Interviewer: The target is an HPt domain-containing protein from Gammaproteobacteria, possibly just one domain of it: MECDNQGAHVTELPVFDPQEALRVTGNRAAIATHLLGLFLNELPEARLVITDLAADGEREALRARVHKLAGSAMYCGAVRLLAASRALEAAIEDGAADVDIETGTRSVLDEIGRFIAAAPKMPG

The starting design is an 87-residue minibinder: SDEEEEERLERQIRELRFLMKLYEAELEEVKRRREEEEEEEEDEEGREERRDLDAQIEQLRRLIEYLRDRLEDREEKLERVLRRMSQ

Folding the sequences together gives this model.
């Protein structure tokens, strides 16, 4: 069995990692719960903005918006969305072809939808 | 409604400001302890404590920056809501 040293391949990650959300907030579940609410409230707008930026070919603006999304995902335990966001950001920074940027954008939008649908809550 | 959204945003802003102040105070306390450790000990136990405090400082700085970004986002949204209500 291959041990993937990336460990963070998107399809192998949970949609939401509550232990990570606790770790990044110093084990303060009430704070983690509050940040999750803010993030879930942000995601529908993020999805619209990212869709529009990608359709308009605004690569640097797309990179910047996805960078901000990755930061929020990190503090909310959204580990699949984080991985997808970082991959898209890196692809744009590396000057990847349009098809690769389109693929990465779809991945980010899919993970946004998955996180919204999961509507995760902190245990407890 | 715009009034319900205004109230929700104001509550969120108050909560974020409180959290930022709490973590900023914690950051200043950890920085004070870090400075005290530099002045006292040069053995391995002291070096381990300084590394632990440095990690805590970095974690708190990143969390405070994140909270500031969230606060600015909420303040911008509240401004838009208030402009709509004032028309």
């Amino acid at each position: 069995m291959e041990c993937d040293n990336q460990g963070a391949h998107v399809t192998e990650l949970p949609v939401f990692d509550p232990q990570e959300a606790l770790r990044v907030t110093g084990n303060r579940a009430a704070i983690a719960t509050h940040l999750l609410g803010l993030f879930l409230n942000e995601l529908p707008e993020a999805r619209l903005v990212i869709t529009d930026l990608a359709a308009d070919g605004e690569r640097e603006a797309l990179r910047a918006r996805v960078h901000k999304l990755a930061g929020s995902a990190m503090y909310c335990g959204a580990v699949r969305l984080l991985a997808a966001s970082r991959a898209l950001e890196a692809a744009i920074e590396d000057g990847a072809a349009d098809v690769d940027i389109e693929t990465g954008t779809r991945s980010v939008l899919d993970e946004i939808g998955r996180f919204i649908a999961a509507a995760p809550k902190m245990p407890g | 409604s715009d009034e319900e959204e205004e109230e929700r945003l104001e509550r969120q802003i108050r909560e974020l400001r409180f959290l930022m102040k709490l973590y900023e105070a914690e950051l200043e306390e950890v920085k004070r302890r870090r400075e005290e450790e530099e002045e006292e000990e040069e053995d391995e136990e002291g070096r381990e404590e300084r590394r632990d405090l440095d990690a805590q400082i970095e974690q708190l700085r990143r969390l405070i920056e994140y909270l500031r970004d969230r606060l600015e986002d909420r303040e911008e949204k509240l401004e838009r809501v208030l402009r709509r209500m004032s028309q």

What does the site look like?

Designer: It is mostly helical. The target presents a nonpolar patch of I31, L35, L38 and Y75, with H34, N41, G71 and S72 nearby. Its charges include R23 and the loop residue R28, along with E42, E45 and K68. Every structure and outcome here is computed, with no affinity measured. Each trial is compared with the baseline, the best design up to that point.

Interviewer: How does Q12E, in the binder's first helix, fare?

Designer: Q12E ranks better and becomes the baseline. The starting design cannot be placed reliably on the target, whereas E12 rests against the target's L38 and hydrogen-bonds to its N41. A carboxylate is a good acceptor for an amide, which may help fix the helix in place.

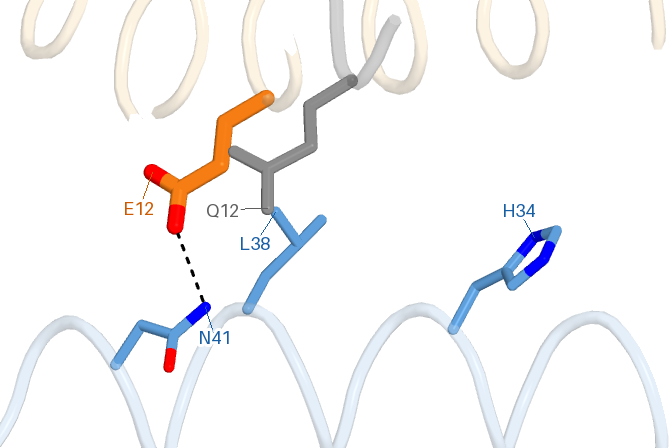
Binder replacement Q12E near target H34, L38 and N41, with the old side chain gray, the new one orange and target residues blue. Only one of the repeated predictions is pictured each time, with dashes for its possible hydrogen bonds; some don't hold up in repeat predictions, and the text doesn't count them.

Interviewer: What about R8A, a turn earlier in that helix?

Designer: R8A scores below the baseline. R8 only grazes the target's N41, yet with alanine the predicted placement becomes uncertain. So faint a contact hardly explains the loss.

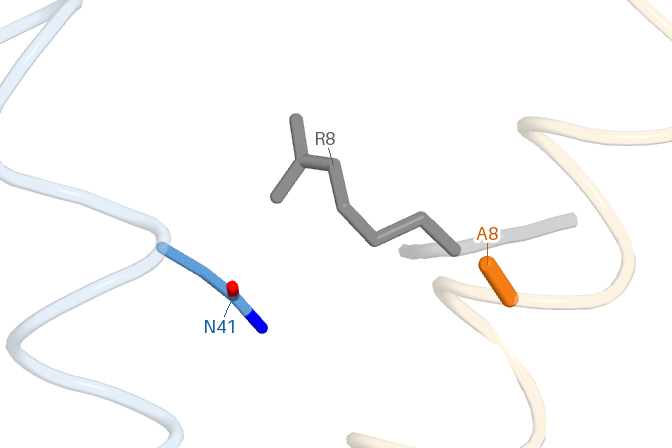
Binder replacement R8A near target N41.

Interviewer: And Y66F, in the second helix?

Designer: Y66F ranks about level, so tyrosine stays. Y66 lies against the target's S72 and Y75, and phenylalanine keeps those contacts while also meeting G71. The ring seems to matter more than its hydroxyl.

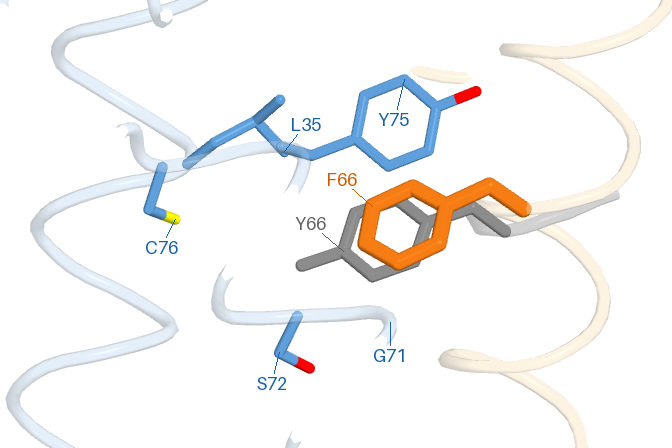
Binder replacement Y66F with target L35, G71, S72, Y75 and C76.

Interviewer: What does R74W do, further along that helix?

Designer: R74W is expected to reduce affinity and is dropped. R74 forms a salt bridge with the target's E42 and a hydrogen bond to the backbone of its L38. With tryptophan, no dependable binding mode emerges, plausibly because a bulky neutral ring cannot stand in for a flexible positive charge.

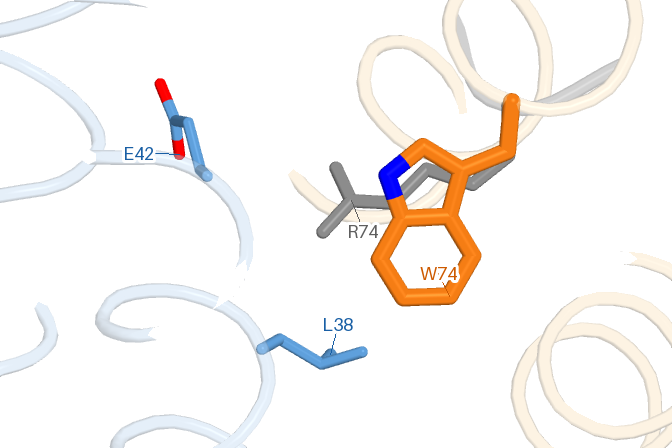
Binder replacement R74W with target L38 and E42.

Interviewer: Back at binder position 8, how does R8N compare?

Designer: R8N leaves the ranking essentially unchanged and is not adopted. Asparagine makes no consistent contact with the target, so arginine's brush with the target's N41 looks dispensable. Since alanine does worse, a polar side chain may be preferred here, though the contacts don't show why.

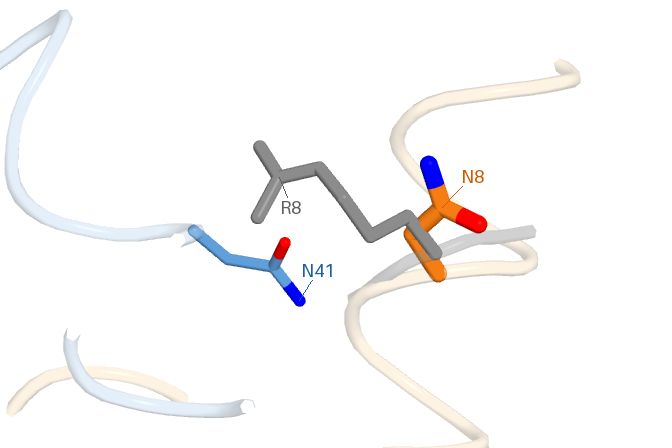
Binder replacement R8N near target N41.

Interviewer: What happens with Y66E, in the second helix?

Designer: Y66E ranks far worse. The ring that lies against the target's S72 and Y75 is gone, and the binder has no reliable placement. Given that phenylalanine is tolerated, the likely problem is exchanging a flat, largely nonpolar surface for a charge that prefers water.

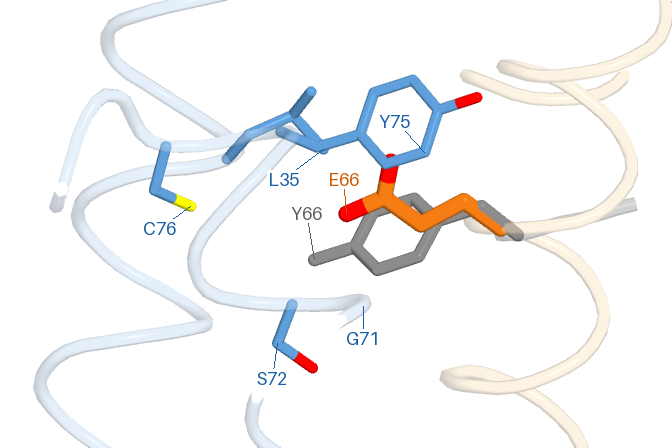
Binder replacement Y66E, laid onto the earlier design's pose, with target L35, G71, S72, Y75 and C76.

Interviewer: And D73L, in the same helix?

Designer: D73L scores on a par with the baseline, which stays as it is. D73 pairs with the target's K68, while leucine only skims the target's E42. Losing the salt bridge costs nothing evident, perhaps because water competes well for those charges.

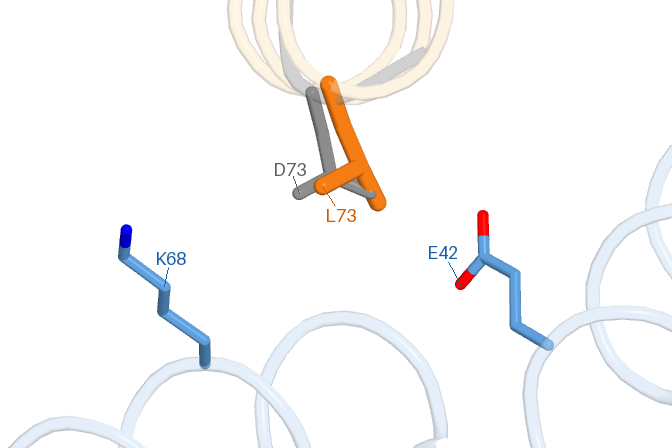
Binder replacement D73L with target E42 and K68.

Interviewer: How about L63Y, also in the second helix?

Designer: L63Y is expected to reduce affinity sharply. L63 nestles against the target's Y75, and with tyrosine the model cannot settle on an arrangement. The space probably suits a compact aliphatic side chain and has too little room for a ring with a polar tip.

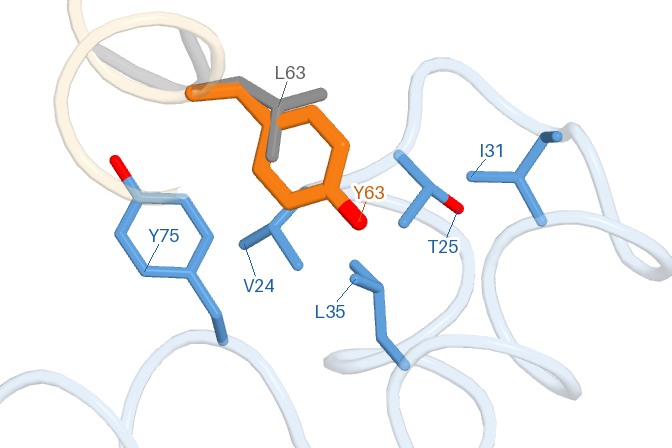
Binder replacement L63Y, laid onto the earlier design's pose, with target V24, T25, I31, L35 and Y75.

Interviewer: What comes of L16A, in the first helix?

Designer: L16A scores far below the baseline. L16 makes a hydrophobic contact with the target's L38, and alanine leaves the binder's position uncertain. A methyl group is presumably too short to cover that leucine.

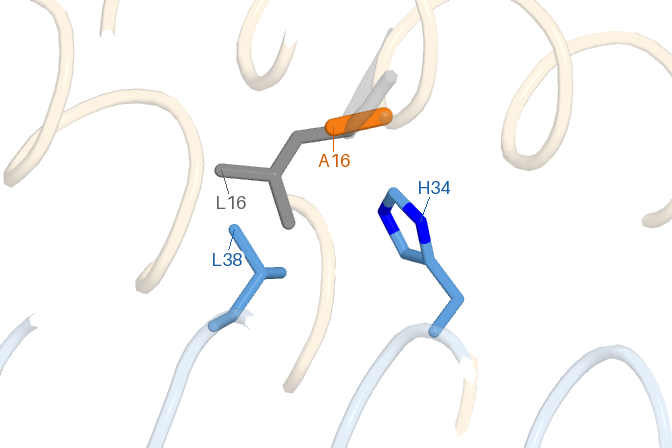
Binder replacement L16A with target H34 and L38.

Interviewer: And L19Y, a turn further on?

Designer: L19Y ranks far better, making Q12E/L19Y the baseline. Leucine touches the target's I31, while tyrosine spans both I31 and H34. Elsewhere, binder L60 now meets target R28, binder L67 meets target I31, and binder Y66 hydrogen-bonds to target S72. Binder R74 gives up its hydrogen bond to the target's L38 backbone. The broader ring appears to fill out the interface and seat the second helix better too.

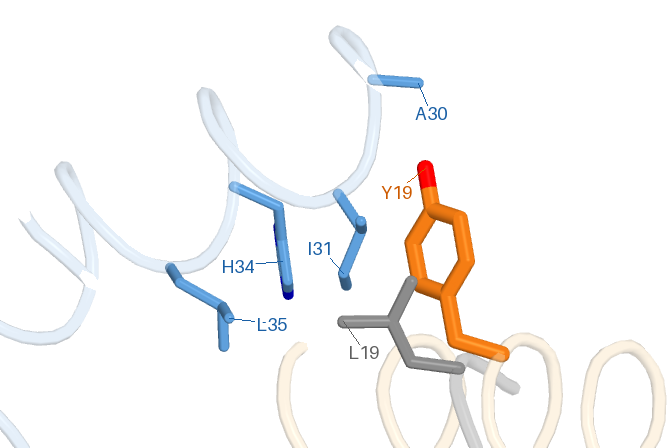
Binder replacement L19Y with target A30, I31, H34 and L35.

Interviewer: How does Y66F fare on this baseline?

Designer: Y66F again ranks about the same and is not kept. Y66 here lies against the target's L35, S72 and Y75. Phenylalanine retains these and adds G71, but cannot make the hydrogen bond to S72, and binder L67 loses touch with target L35. That hydrogen bond therefore seems optional.

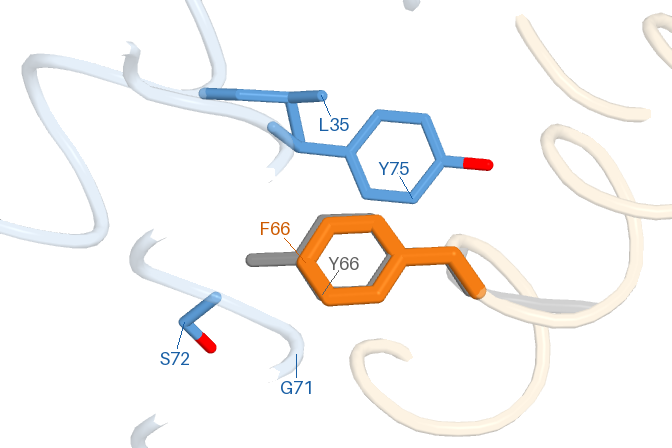
Binder replacement Y66F with target L35, G71, S72 and Y75.

Interviewer: What about E26I, in the first helix?

Designer: With E26I, the design ranks far worse. E26 forms a salt bridge with the target's R28, and isoleucine, which cannot balance that charge, yields no trustworthy placement. This pair may anchor one end of the interface. The contrast with D73L suggests that salt bridges differ greatly in value.

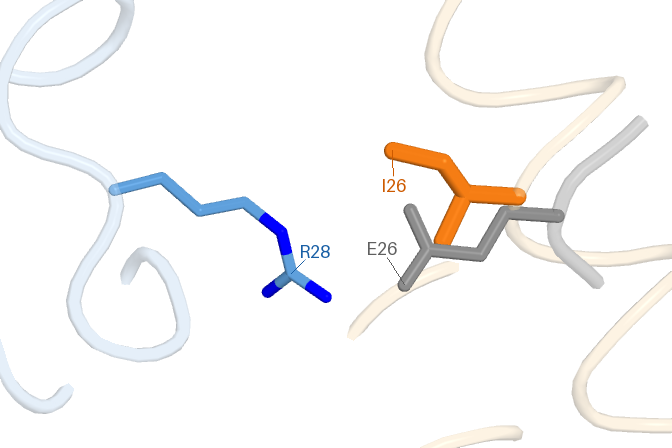
Binder replacement E26I with target R28.

Interviewer: And K77R, in the second helix?

Designer: K77R makes no appreciable difference to the ranking, so lysine remains. Both side chains form a salt bridge with the target's E45, and either long, positive residue appears to serve.

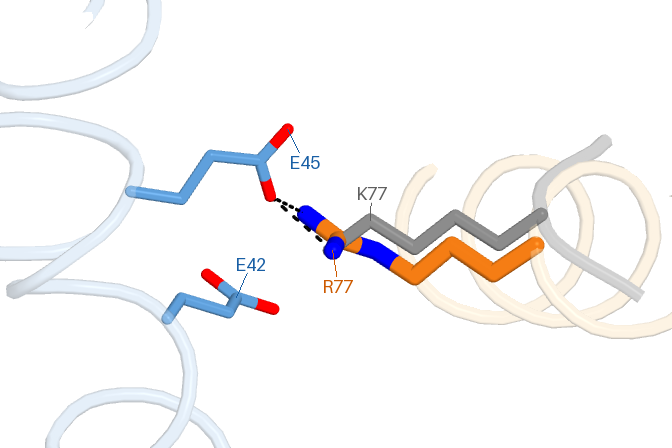
Binder replacement K77R with target E42 and E45.

Interviewer: What does Y66W do in that helix?

Designer: Y66W scores far below the baseline. Tryptophan preserves the contacts with target L35, S72 and Y75, including a hydrogen bond to S72, so the differences lie elsewhere. Binder Y19 gains a hydrogen bond to target H34 and a contact with L35, and binder L22 reaches target R28. However, binder Q59 loses its hydrogen bond to the target's R23 backbone, while binder L60 and L67 part from target R28 and I31, respectively. The larger ring may nudge the second helix out of place.

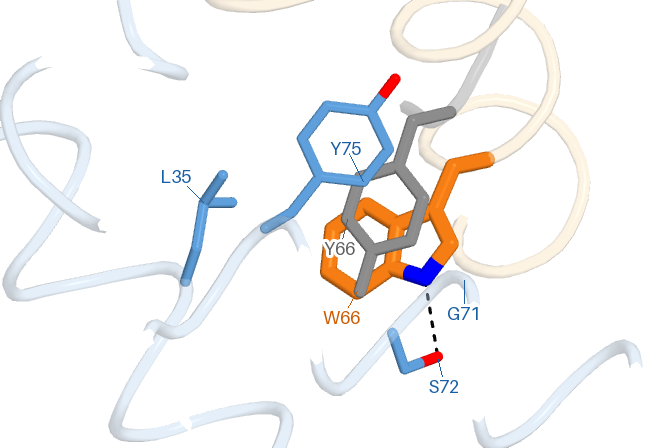
Binder replacement Y66W with target L35, G71, S72 and Y75.

Interviewer: How does R62K, a turn earlier, compare?

Designer: R62K ranks level with the baseline and is not carried forward. Arginine and lysine each just brush the target's Y75, consistent with a peripheral position where the exchange matters little.

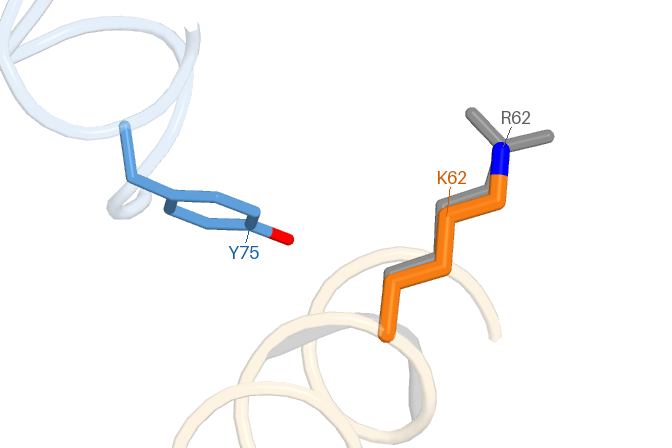
Binder replacement R62K near target Y75.

Interviewer: And D43T, in the binder's loop?

Designer: D43T scores much the same, and aspartate stays. Neither residue makes a lasting contact with the target, so there is little at the interface for this replacement to alter.

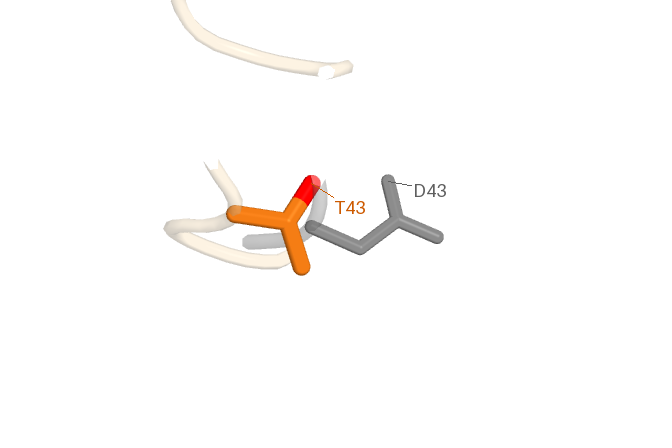
Binder replacement D43T, with no target residue close enough to be drawn.

Interviewer: What happens with Y23F, in the first helix?

Designer: Y23F is expected to reduce affinity greatly and is dropped. Both rings lie against the target's R28 and I31, but with phenylalanine, binder L60 loses target R28 and binder L67 loses target I31. Those contacts appear with L19Y and also vanish with Y66W, so they may signal a well-seated second helix. The hydroxyl seems to matter here, though no hydrogen bond from it to the target is predicted to explain why.

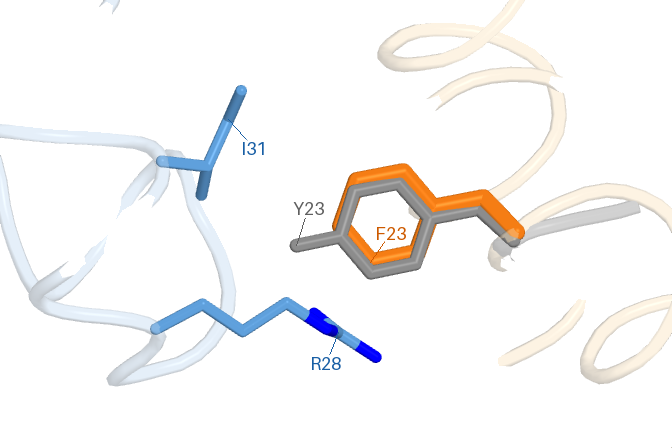
Binder replacement Y23F with target R28 and I31.

Interviewer: Which design comes out best overall?

Designer: Q12E/L19Y, which ranks far better than the start and has a confidently predicted interface. Its sequence is: SDEEEEERLEREIRELRFYMKLYEAELEEVKRRREEEEEEEEDEEGREERRDLDAQIEQLRRLIEYLRDRLEDREEKLERVLRRMSQ

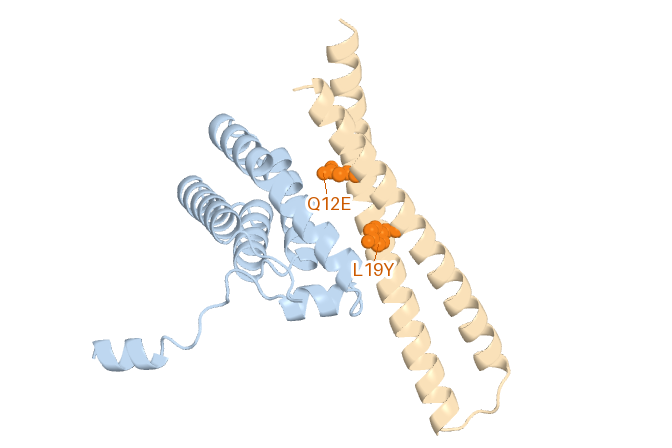
The whole final complex, with the target pale blue, the binder pale orange and the side chains that differ from the start as orange spheres.

Interviewer: So what does this target want from a binder?

Designer: The predictions favor two helices covering its nonpolar patch with closely fitted side chains. On the binder's first helix, that means leucine at 16 against target L38, tyrosine at 19 across target I31 and H34, and tyrosine at 23 against target R28 and I31. On the second, it means leucine at 63 and either tyrosine or phenylalanine at 66, both against target Y75. Binder L60 and L67, and the hydrogen bonds from binder E15 to target H34 and binder Q59 to the target's R23 backbone, also contribute contacts, though no trial tests them directly.

Around that core, the predictions favor glutamate at binder position 12 by target N41, glutamate at 26 opposite target R28, and arginine at 74 opposite target E42. Binder R70 also pairs with target E42, but sits near the like charge of target K68 and is untested. Binder positions 43, 62, 73 and 77 tolerate the replacements tried, and position 8 accepts asparagine.

What they disfavor in the binder is alanine at 8 or 16, extra bulk at 63 or 66, a negative charge at 66, removal of the hydroxyl at 23, and hydrophobic residues in place of the charges at 26 and 74.